User: The target is Hfq, a bacterial RNA-binding protein. Where does this antibody Fv sit on it?

Target: MAEKFNLQDRFLNLLRVNRIEVKIYLEGGFQTKGMVKSFDNFTVLLEDGQEQTLVYKHAIKMMVPQKYVKLTNTSGKKED

Starting Fv: VH: QVQLQESGPGLVKPSETLSLTCTVSGFSVSGQDWHWVRQAPGKGLEWLGVIQYNRDTTYNTPFTSRLTISVDTSKNQFSLKLSSVTAADTAVYYCARERAWYFDHWGQGTLVTVSS VL: EIVLTQSPDFQSVTPKEKVTITCRASQSVSHNLHWYQQKPDQSPKLLIKHISTLQSGIPSRFSGSGSGTDFTLTINSLEAEDAATYYCQQYDNDIITFGQGTKLEIK

Predicted complex (target, then binder):
Amino acid sequence: MAEKFNLQDRFLNLLRVNRIEVKIYLEGGFQTKGMVKSFDNFTVLLEDGQEQTLVYKHAIKMMVPQKYVKLTNTSGKKED
Amino acid sequence: QVQLQESGPGLVKPSETLSLTCTVSGFSVSGQDWHWVRQAPGKGLEWLGVIQYNRDTTYNTPFTSRLTISVDTSKNQFSLKLSSVTAADTAVYYCARERAWYFDHWGQGTLVTVSS
Amino acid sequence: EIVLTQSPDFQSVTPKEKVTITCRASQSVSHNLHWYQQKPDQSPKLLIKHISTLQSGIPSRFSGSGSGTDFTLTINSLEAEDAATYYCQQYDNDIITFGQGTKLEIK
Repeated sequence: MAEKFNLQDRFLNLLRVNRIEVKIYLEGGFQTKGMVKSFDNFTVLLEDGQEQTLVYKHAIKMMVPQKYVKLTNTSGKKED
Repeated sequence: QVQLQESGPGLVKPSETLSLTCTVSGFSVSGQDWHWVRQAPGKGLEWLGVIQYNRDTTYNTPFTSRLTISVDTSKNQFSLKLSSVTAADTAVYYCARERAWYFDHWGQGTLVTVSS
Repeated sequence: EIVLTQSPDFQSVTPKEKVTITCRASQSVSHNLHWYQQKPDQSPKLLIKHISTLQSGIPSRFSGSGSGTDFTLTINSLEAEDAATYYCQQYDNDIITFGQGTKLEIK
């Protein structure tokens, strides 16, 4: 089913459209930061000033946005 | 266990450069964001700036022309230089580690007095 | 710049009482509003992160709440060791600011 709910992708898309900066934590406590420019099933493209970082989703331990991300209801109800 | 310790001269003459080093133990200085915060005697906390995991810096507006923050990975340290100091720069200076947009570890602080 | 204004500046309090400290922001802060405790001659210590999440090792008598421009730190049943200055801090944009501080003393 191509329409499976994916919380990670919904969260990433909200970060992207609302232009919310995010800190991404990787194995060992290493971090990267940026605006979500694009993502696909396996990767997230971050931009931070002049830098681009392609992060593999399987390496992501935690994502912490700078601003609150309000998740929309999947039943079609619109909020914000 | 992560520990931070500030070091440097406690007395600096006006117009000179204040230079401090924060020694990090129990954690690598690489890959994290590191901040300097100061507190004038009897006053509140004032954020000075950050050096990010990628070496980019952001400085609080009043300090953009005078402040430099840098990292020395071989010594596991990060440093502050504040040029052209005046008596208004007398304060306790703290280094801090940031994780997830908050400061989870602070140094003990070091008093720097700017006086003739 | 987001200015944080705390109230009160100072409060003399009795042990076991409930204490409330407010932090008002000059513009909306969505998530990164944090609280620190600073005891005399000590460095600040993180109490509450992201408005309401208690830091590990902090007693459950501390709590945080709020949204938009109005935020609150609450101490339920004050202990003598809670005599300190409390600061709110925001990181909602690239320039970090702190509130001016609220000093609590024990009667």

Advisor: It covers strands bearing Lys23, Tyr25, Lys33, Asp48 and Val64, plus the Gln66–Tyr68 loop. All structures and binding changes here are computed, with no measurement to confirm them. H: and L: mark the antibody's heavy and light chains, each numbered sequentially; unprefixed residues are Hfq's. Each step is compared with the template, the best design so far.

User: What do H:Gly31→His and H:Ala100→Val do?

Advisor: The pair is predicted to bind far worse. H:Gly31 in CDR-H1 hydrogen-bonds backbone to backbone with Gln31, while H:Ala100 in CDR-H3 touches Val64 and bonds to Tyr25 through its backbone. Larger residues may crowd these spots, but the variant has no reliable model, and neither swap is isolated.

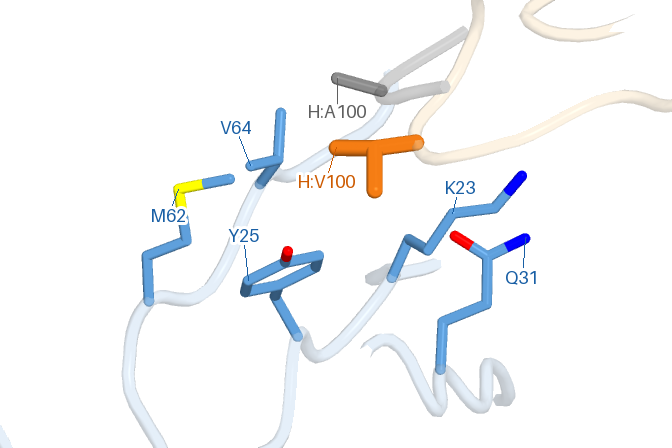
H:Ala100→Val near Tyr25 and Val64, with the old side chain gray, the new orange and target residues blue. The close-ups each come from a single predicted structure, whose polar contacts are dashed; a bond that most other predictions lack is treated as absent in the text.

User: And H:Asn54→Tyr, in CDR-H2?

Advisor: Predicted affinity is lower. The asparagine hydrogen-bonds to Asp48 and Glu51. Tyrosine's placement is uncertain, but it probably cannot reproduce the small amide's bonds.

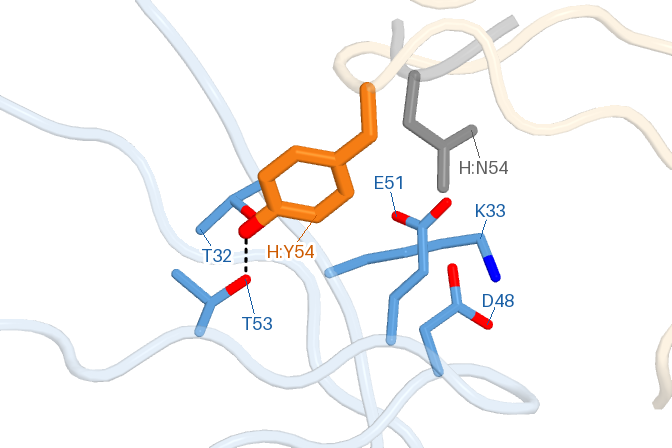
H:Asn54→Tyr near Asp48 and Glu51.

User: H:Arg99→Leu with L:Asp94→Asn?

Advisor: The predicted effect is negative. H:Arg99 lies against Tyr25, and L:Asp94 in CDR-L3 sits near the similarly charged Glu21. Lost packing may outweigh any relief of repulsion, though the new contacts are unresolved.

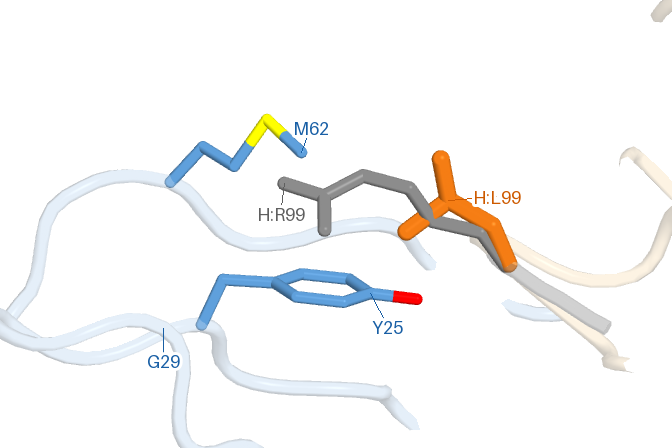
H:Arg99→Leu beside Tyr25 and Met62.

User: What about L:Asp92→Thr and L:Asp94→Thr?

Advisor: This step is predicted to impair binding. L:Asp92 forms a salt bridge with Lys67, which neutral threonine cannot keep. That is a plausible cost, but no dependable structure emerges and both swaps could contribute.

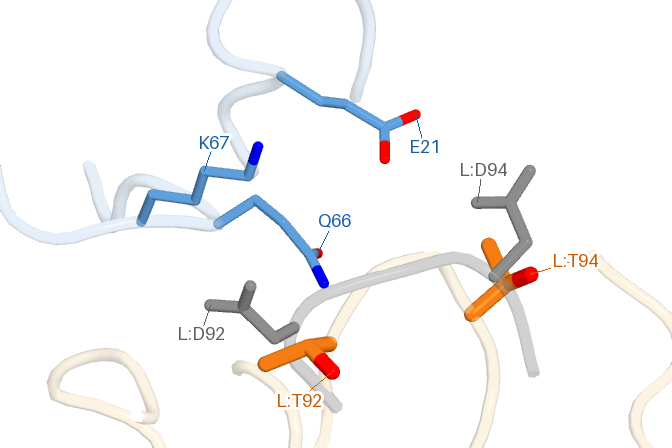
L:Asp92→Thr and L:Asp94→Thr near Glu21 and Lys67.

User: L:Tyr91→Leu, in the same loop?

Advisor: It is predicted to bind worse. The tyrosine bonds to Gln66 through its backbone, which leucine could also do. With the variant's position unsettled, the contacts leave this unexplained.

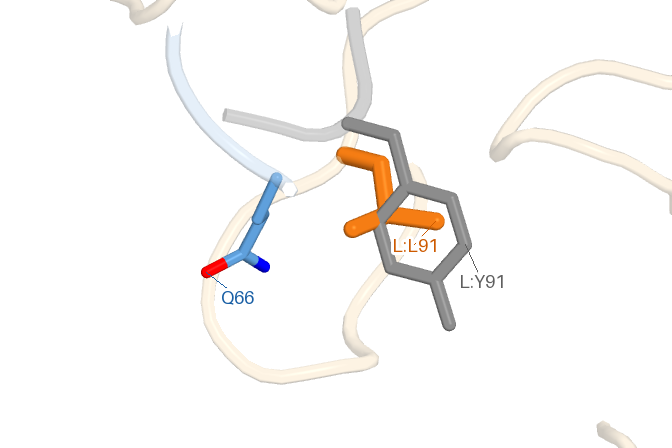
L:Tyr91→Leu beside Gln66.

User: And L:Asn93→Thr?

Advisor: Predicted affinity is lower. This backbone also bonds to Gln66. A branched threonine might reshape the loop, though there is no trustworthy model to show it.

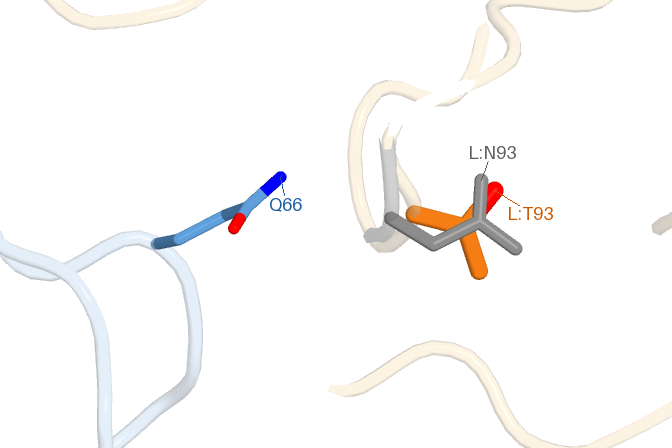
L:Asn93→Thr beside Gln66.

User: How about H:Gln52→Glu plus L:Ser30→Ile?

Advisor: The predicted effect is strongly negative. H:Gln52 in CDR-H2 hydrogen-bonds to Lys33; L:Ser30 in CDR-L1 touches Lys67 and bonds to Tyr68's backbone. Isoleucine lacks serine's hydroxyl, which may matter, but the new arrangement is unclear and the glutamate could share the blame.

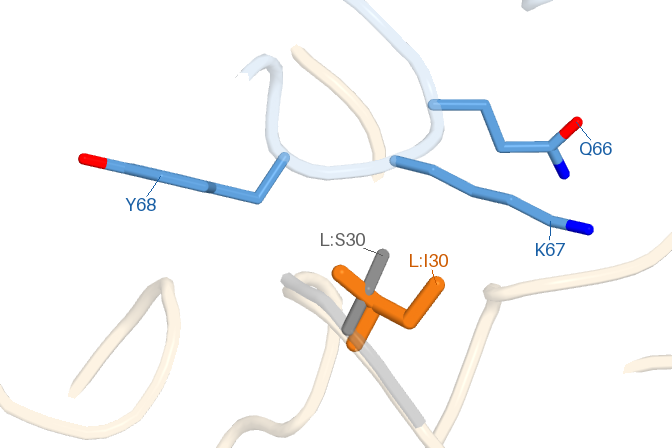
L:Ser30→Ile near Lys67 and Tyr68.

User: L:Ser30→Asp with L:Thr53→Ile?

Advisor: Predicted binding is essentially unchanged, so the template stays. Aspartate keeps the bond to Tyr68's backbone and rests against Lys67 and Tyr68, suggesting that another small polar residue fits. Neither residue at L:53, in CDR-L2, steadily touches Hfq. Elsewhere, L:His31 gains a bond to Tyr68 while L:Asn93 loses its bond to Gln66.

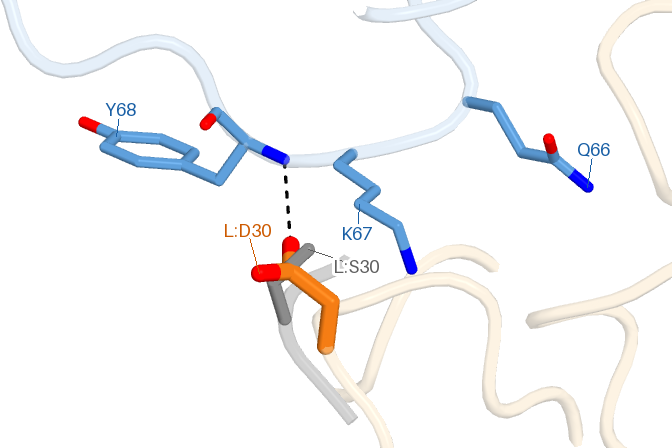
L:Ser30→Asp near Lys67 and Tyr68.

User: What does L:His31→Tyr do?

Advisor: It is predicted to bind far better and becomes the template. In CDR-L1, histidine touches Lys67 and Tyr68. Tyrosine lies along the whole stretch from Pro65 to Tyr68 and hydrogen-bonds to Pro65's backbone. Its longer, hydroxyl-tipped side chain seems to fill this surface better, although H:Asn54 loses its bond to Asp48.

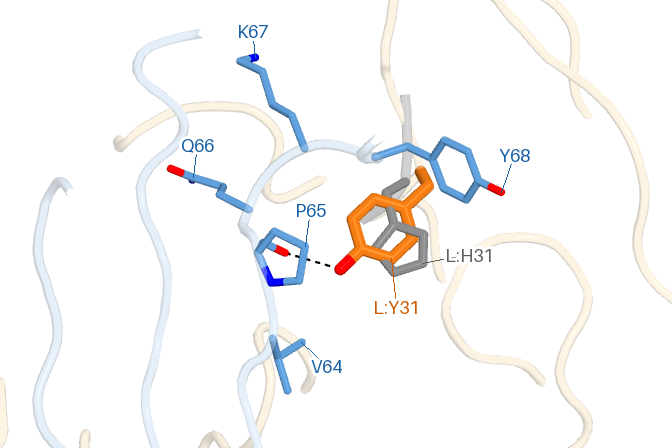
L:His31→Tyr alongside Pro65 through Tyr68.

User: And L:His50→Val, in CDR-L2?

Advisor: The swap is predicted to impair binding. Histidine only grazes Val64, and valine makes no lasting contact. So small a difference hardly explains the result.

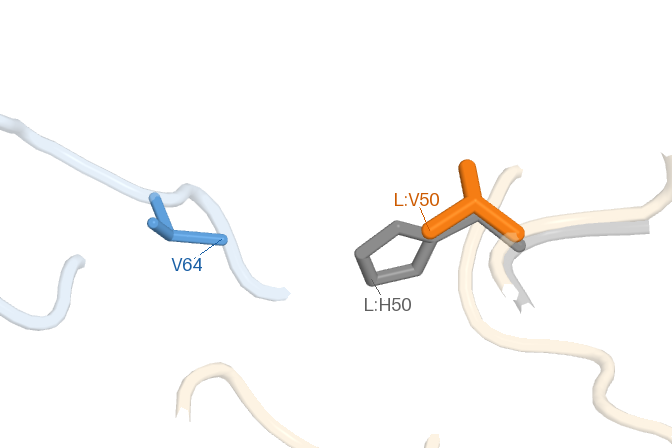
L:His50→Val near Val64.

User: H:Asp33→Gln, in CDR-H1?

Advisor: Predicted affinity is much lower. The aspartate forms a salt bridge with Lys23 and a hydrogen bond with Gln31. The variant cannot be placed reliably, but glutamine is polar without being charged, so the missing charge is the likely cause.

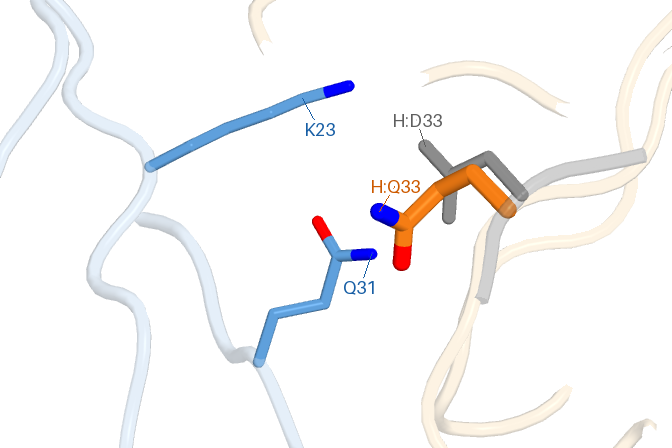
H:Asp33→Gln near Lys23 and Gln31.

User: What about H:Trp101→Gln, in CDR-H3?

Advisor: It is predicted to bind far worse. Tryptophan nestles among Lys23, Lys33, Val64, Pro65 and Gln66, hydrogen-bonding to the backbone of Val64 and Pro65. Glutamine's contacts are uncertain; it can donate hydrogen bonds but presumably cannot replace the broad ring.

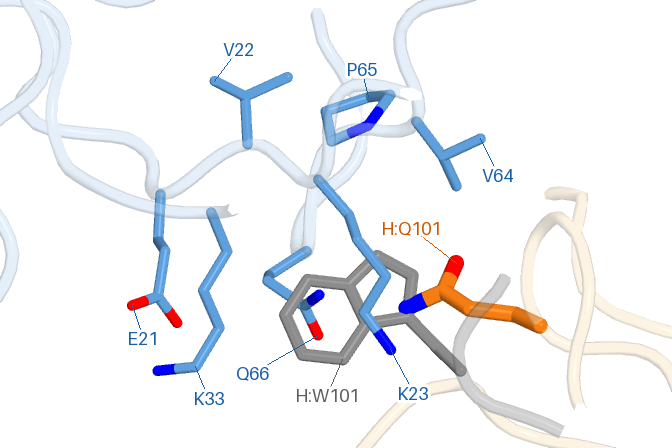
H:Trp101→Gln among Lys23, Val64 and Pro65.

User: H:Asn54→Gly?

Advisor: The predicted effect is negative. Asparagine's bond to Glu51 disappears, glycine makes no stable contact, and neighboring H:Tyr53 loses its bond to Thr32. Since tyrosine also fares worse here, the amide itself appears useful.

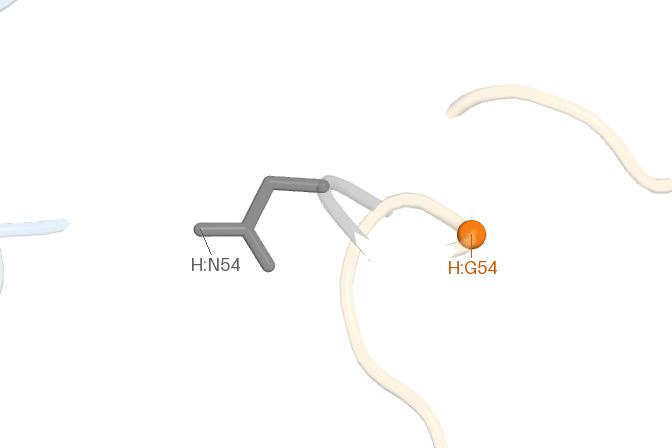
H:Asn54→Gly, with the old binder laid onto the new pose.

User: H:Asp33→Trp together with H:Trp101→Met?

Advisor: They are predicted to impair binding severely. The step removes both the charge facing Lys23 and the ring beside Val64 and Pro65, and yields no convincing complex. Either loss might be enough.

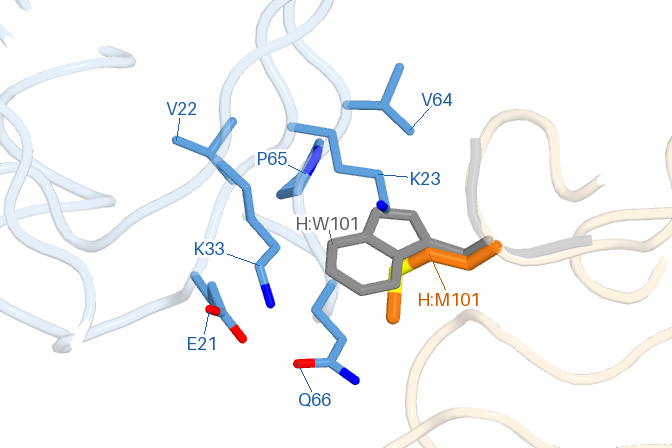
H:Trp101→Met near Lys23 and Val64, with the variant laid onto the earlier pose.

User: And H:Trp101→Val alone?

Advisor: Predicted affinity is far lower. The new geometry is unresolved, but valine is probably too short to span Lys23 to Pro65, and its side chain cannot hydrogen-bond. Being hydrophobic seems insufficient here.

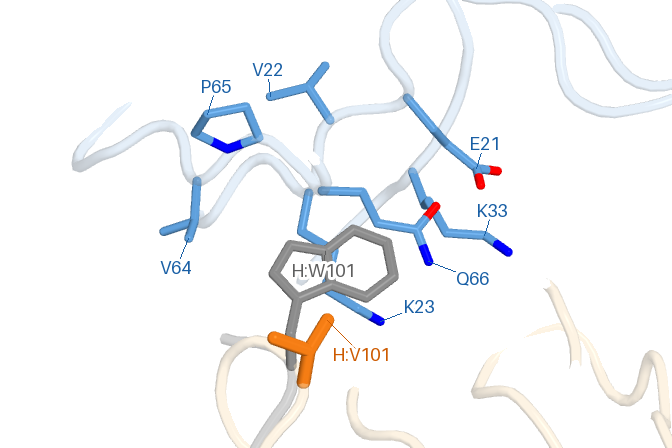
H:Trp101→Val near Lys23 and Pro65, with the variant laid onto the earlier pose.

User: What happens with H:Asp56→Arg?

Advisor: It is predicted to improve binding and joins L:Tyr31 in the template. This CDR-H2 aspartate sits near Asp48, acid against acid. Arginine instead packs against Asp48 and Glu51, forms salt bridges with them and bonds to Asp48's backbone, while H:Asn54 regains its Asp48 bond. Repulsion apparently gives way to attraction.

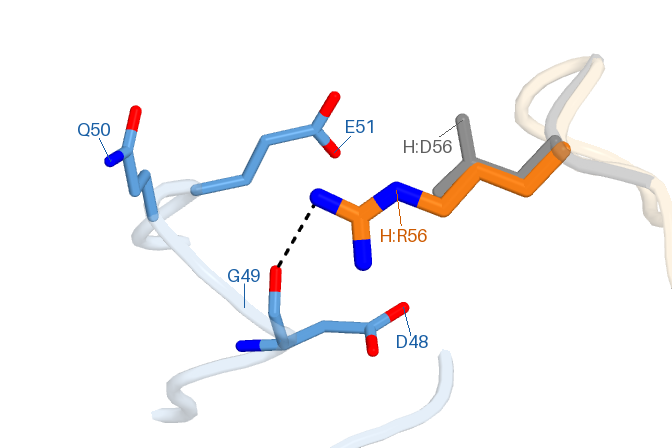
H:Asp56→Arg near Asp48 and Glu51.

User: H:Arg99→Phe with L:Asn32→Thr?

Advisor: The predicted effect is positive, and both swaps enter the template. Phenylalanine keeps arginine's contact with Tyr25 and adds Met62, plausible partners for an aromatic ring. In CDR-L1, threonine keeps asparagine's bond to Gln66's backbone and adds packing there. Neither can be credited alone. The gain comes despite losing the hydrogen bonds from H:Asp33 to Gln31 and from L:Tyr31 to Pro65.

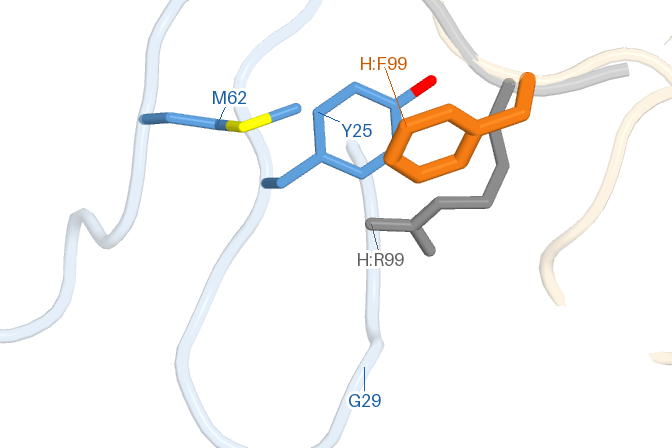
H:Arg99→Phe beside Tyr25 and Met62.

User: And H:Trp101→Phe?

Advisor: It is predicted to bind much worse. Phenylalanine still touches Lys23 and Val64 through Gln66, but loses Glu21, Val22, Lys33 and the bonds to Hfq's backbone. A new salt bridge between L:Asp94 and Lys33 does not compensate. Tryptophan's size and ring NH probably both matter.

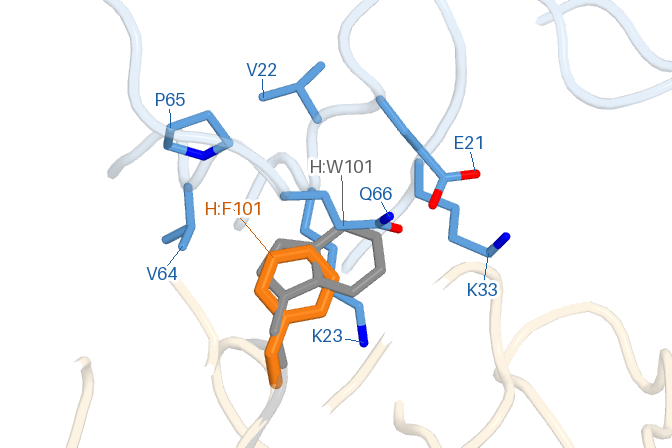
H:Trp101→Phe among Lys23, Lys33, Val64 and Pro65.

User: Which design ranks highest overall?

Advisor: The one carrying L:His31→Tyr, H:Asp56→Arg, H:Arg99→Phe and L:Asn32→Thr, which is predicted to bind far better than the start, with a confidently modelled interface.

Its sequence: VH: QVQLQESGPGLVKPSETLSLTCTVSGFSVSGQDWHWVRQAPGKGLEWLGVIQYNRRTTYNTPFTSRLTISVDTSKNQFSLKLSSVTAADTAVYYCAREFAWYFDHWGQGTLVTVSS VL: EIVLTQSPDFQSVTPKEKVTITCRASQSVSYTLHWYQQKPDQSPKLLIKHISTLQSGIPSRFSGSGSGTDFTLTINSLEAEDAATYYCQQYDNDIITFGQGTKLEIK

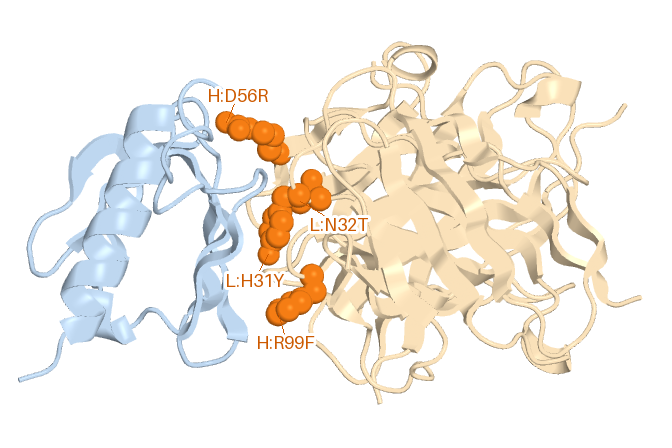
The final complex, with Hfq pale blue, the Fv pale orange and side chains that differ from the start as orange spheres.

User: So what does Hfq want from a binder?

Advisor: The predictions favor a core of tryptophan at H:101, against Val64 and Pro65, and aspartate at H:33, facing Lys23. Around it, they favor tyrosine at L:31 along Pro65 to Tyr68, and asparagine at H:54 with arginine at H:56 for the acidic Asp48 and Glu51. Phenylalanine at H:99 and threonine at L:32 are favored as a pair. Combined swaps suggest, less firmly, keeping H:31 and H:100 small, L:30 small and polar, and L:92 acidic.

The predictions argue against shrinking the tryptophan, even to another aromatic, neutralizing H:Asp33, or placing an acid beside Asp48. They also favor retaining L:His50, L:Tyr91 and L:Asn93, whose contacts alone would not reveal their value.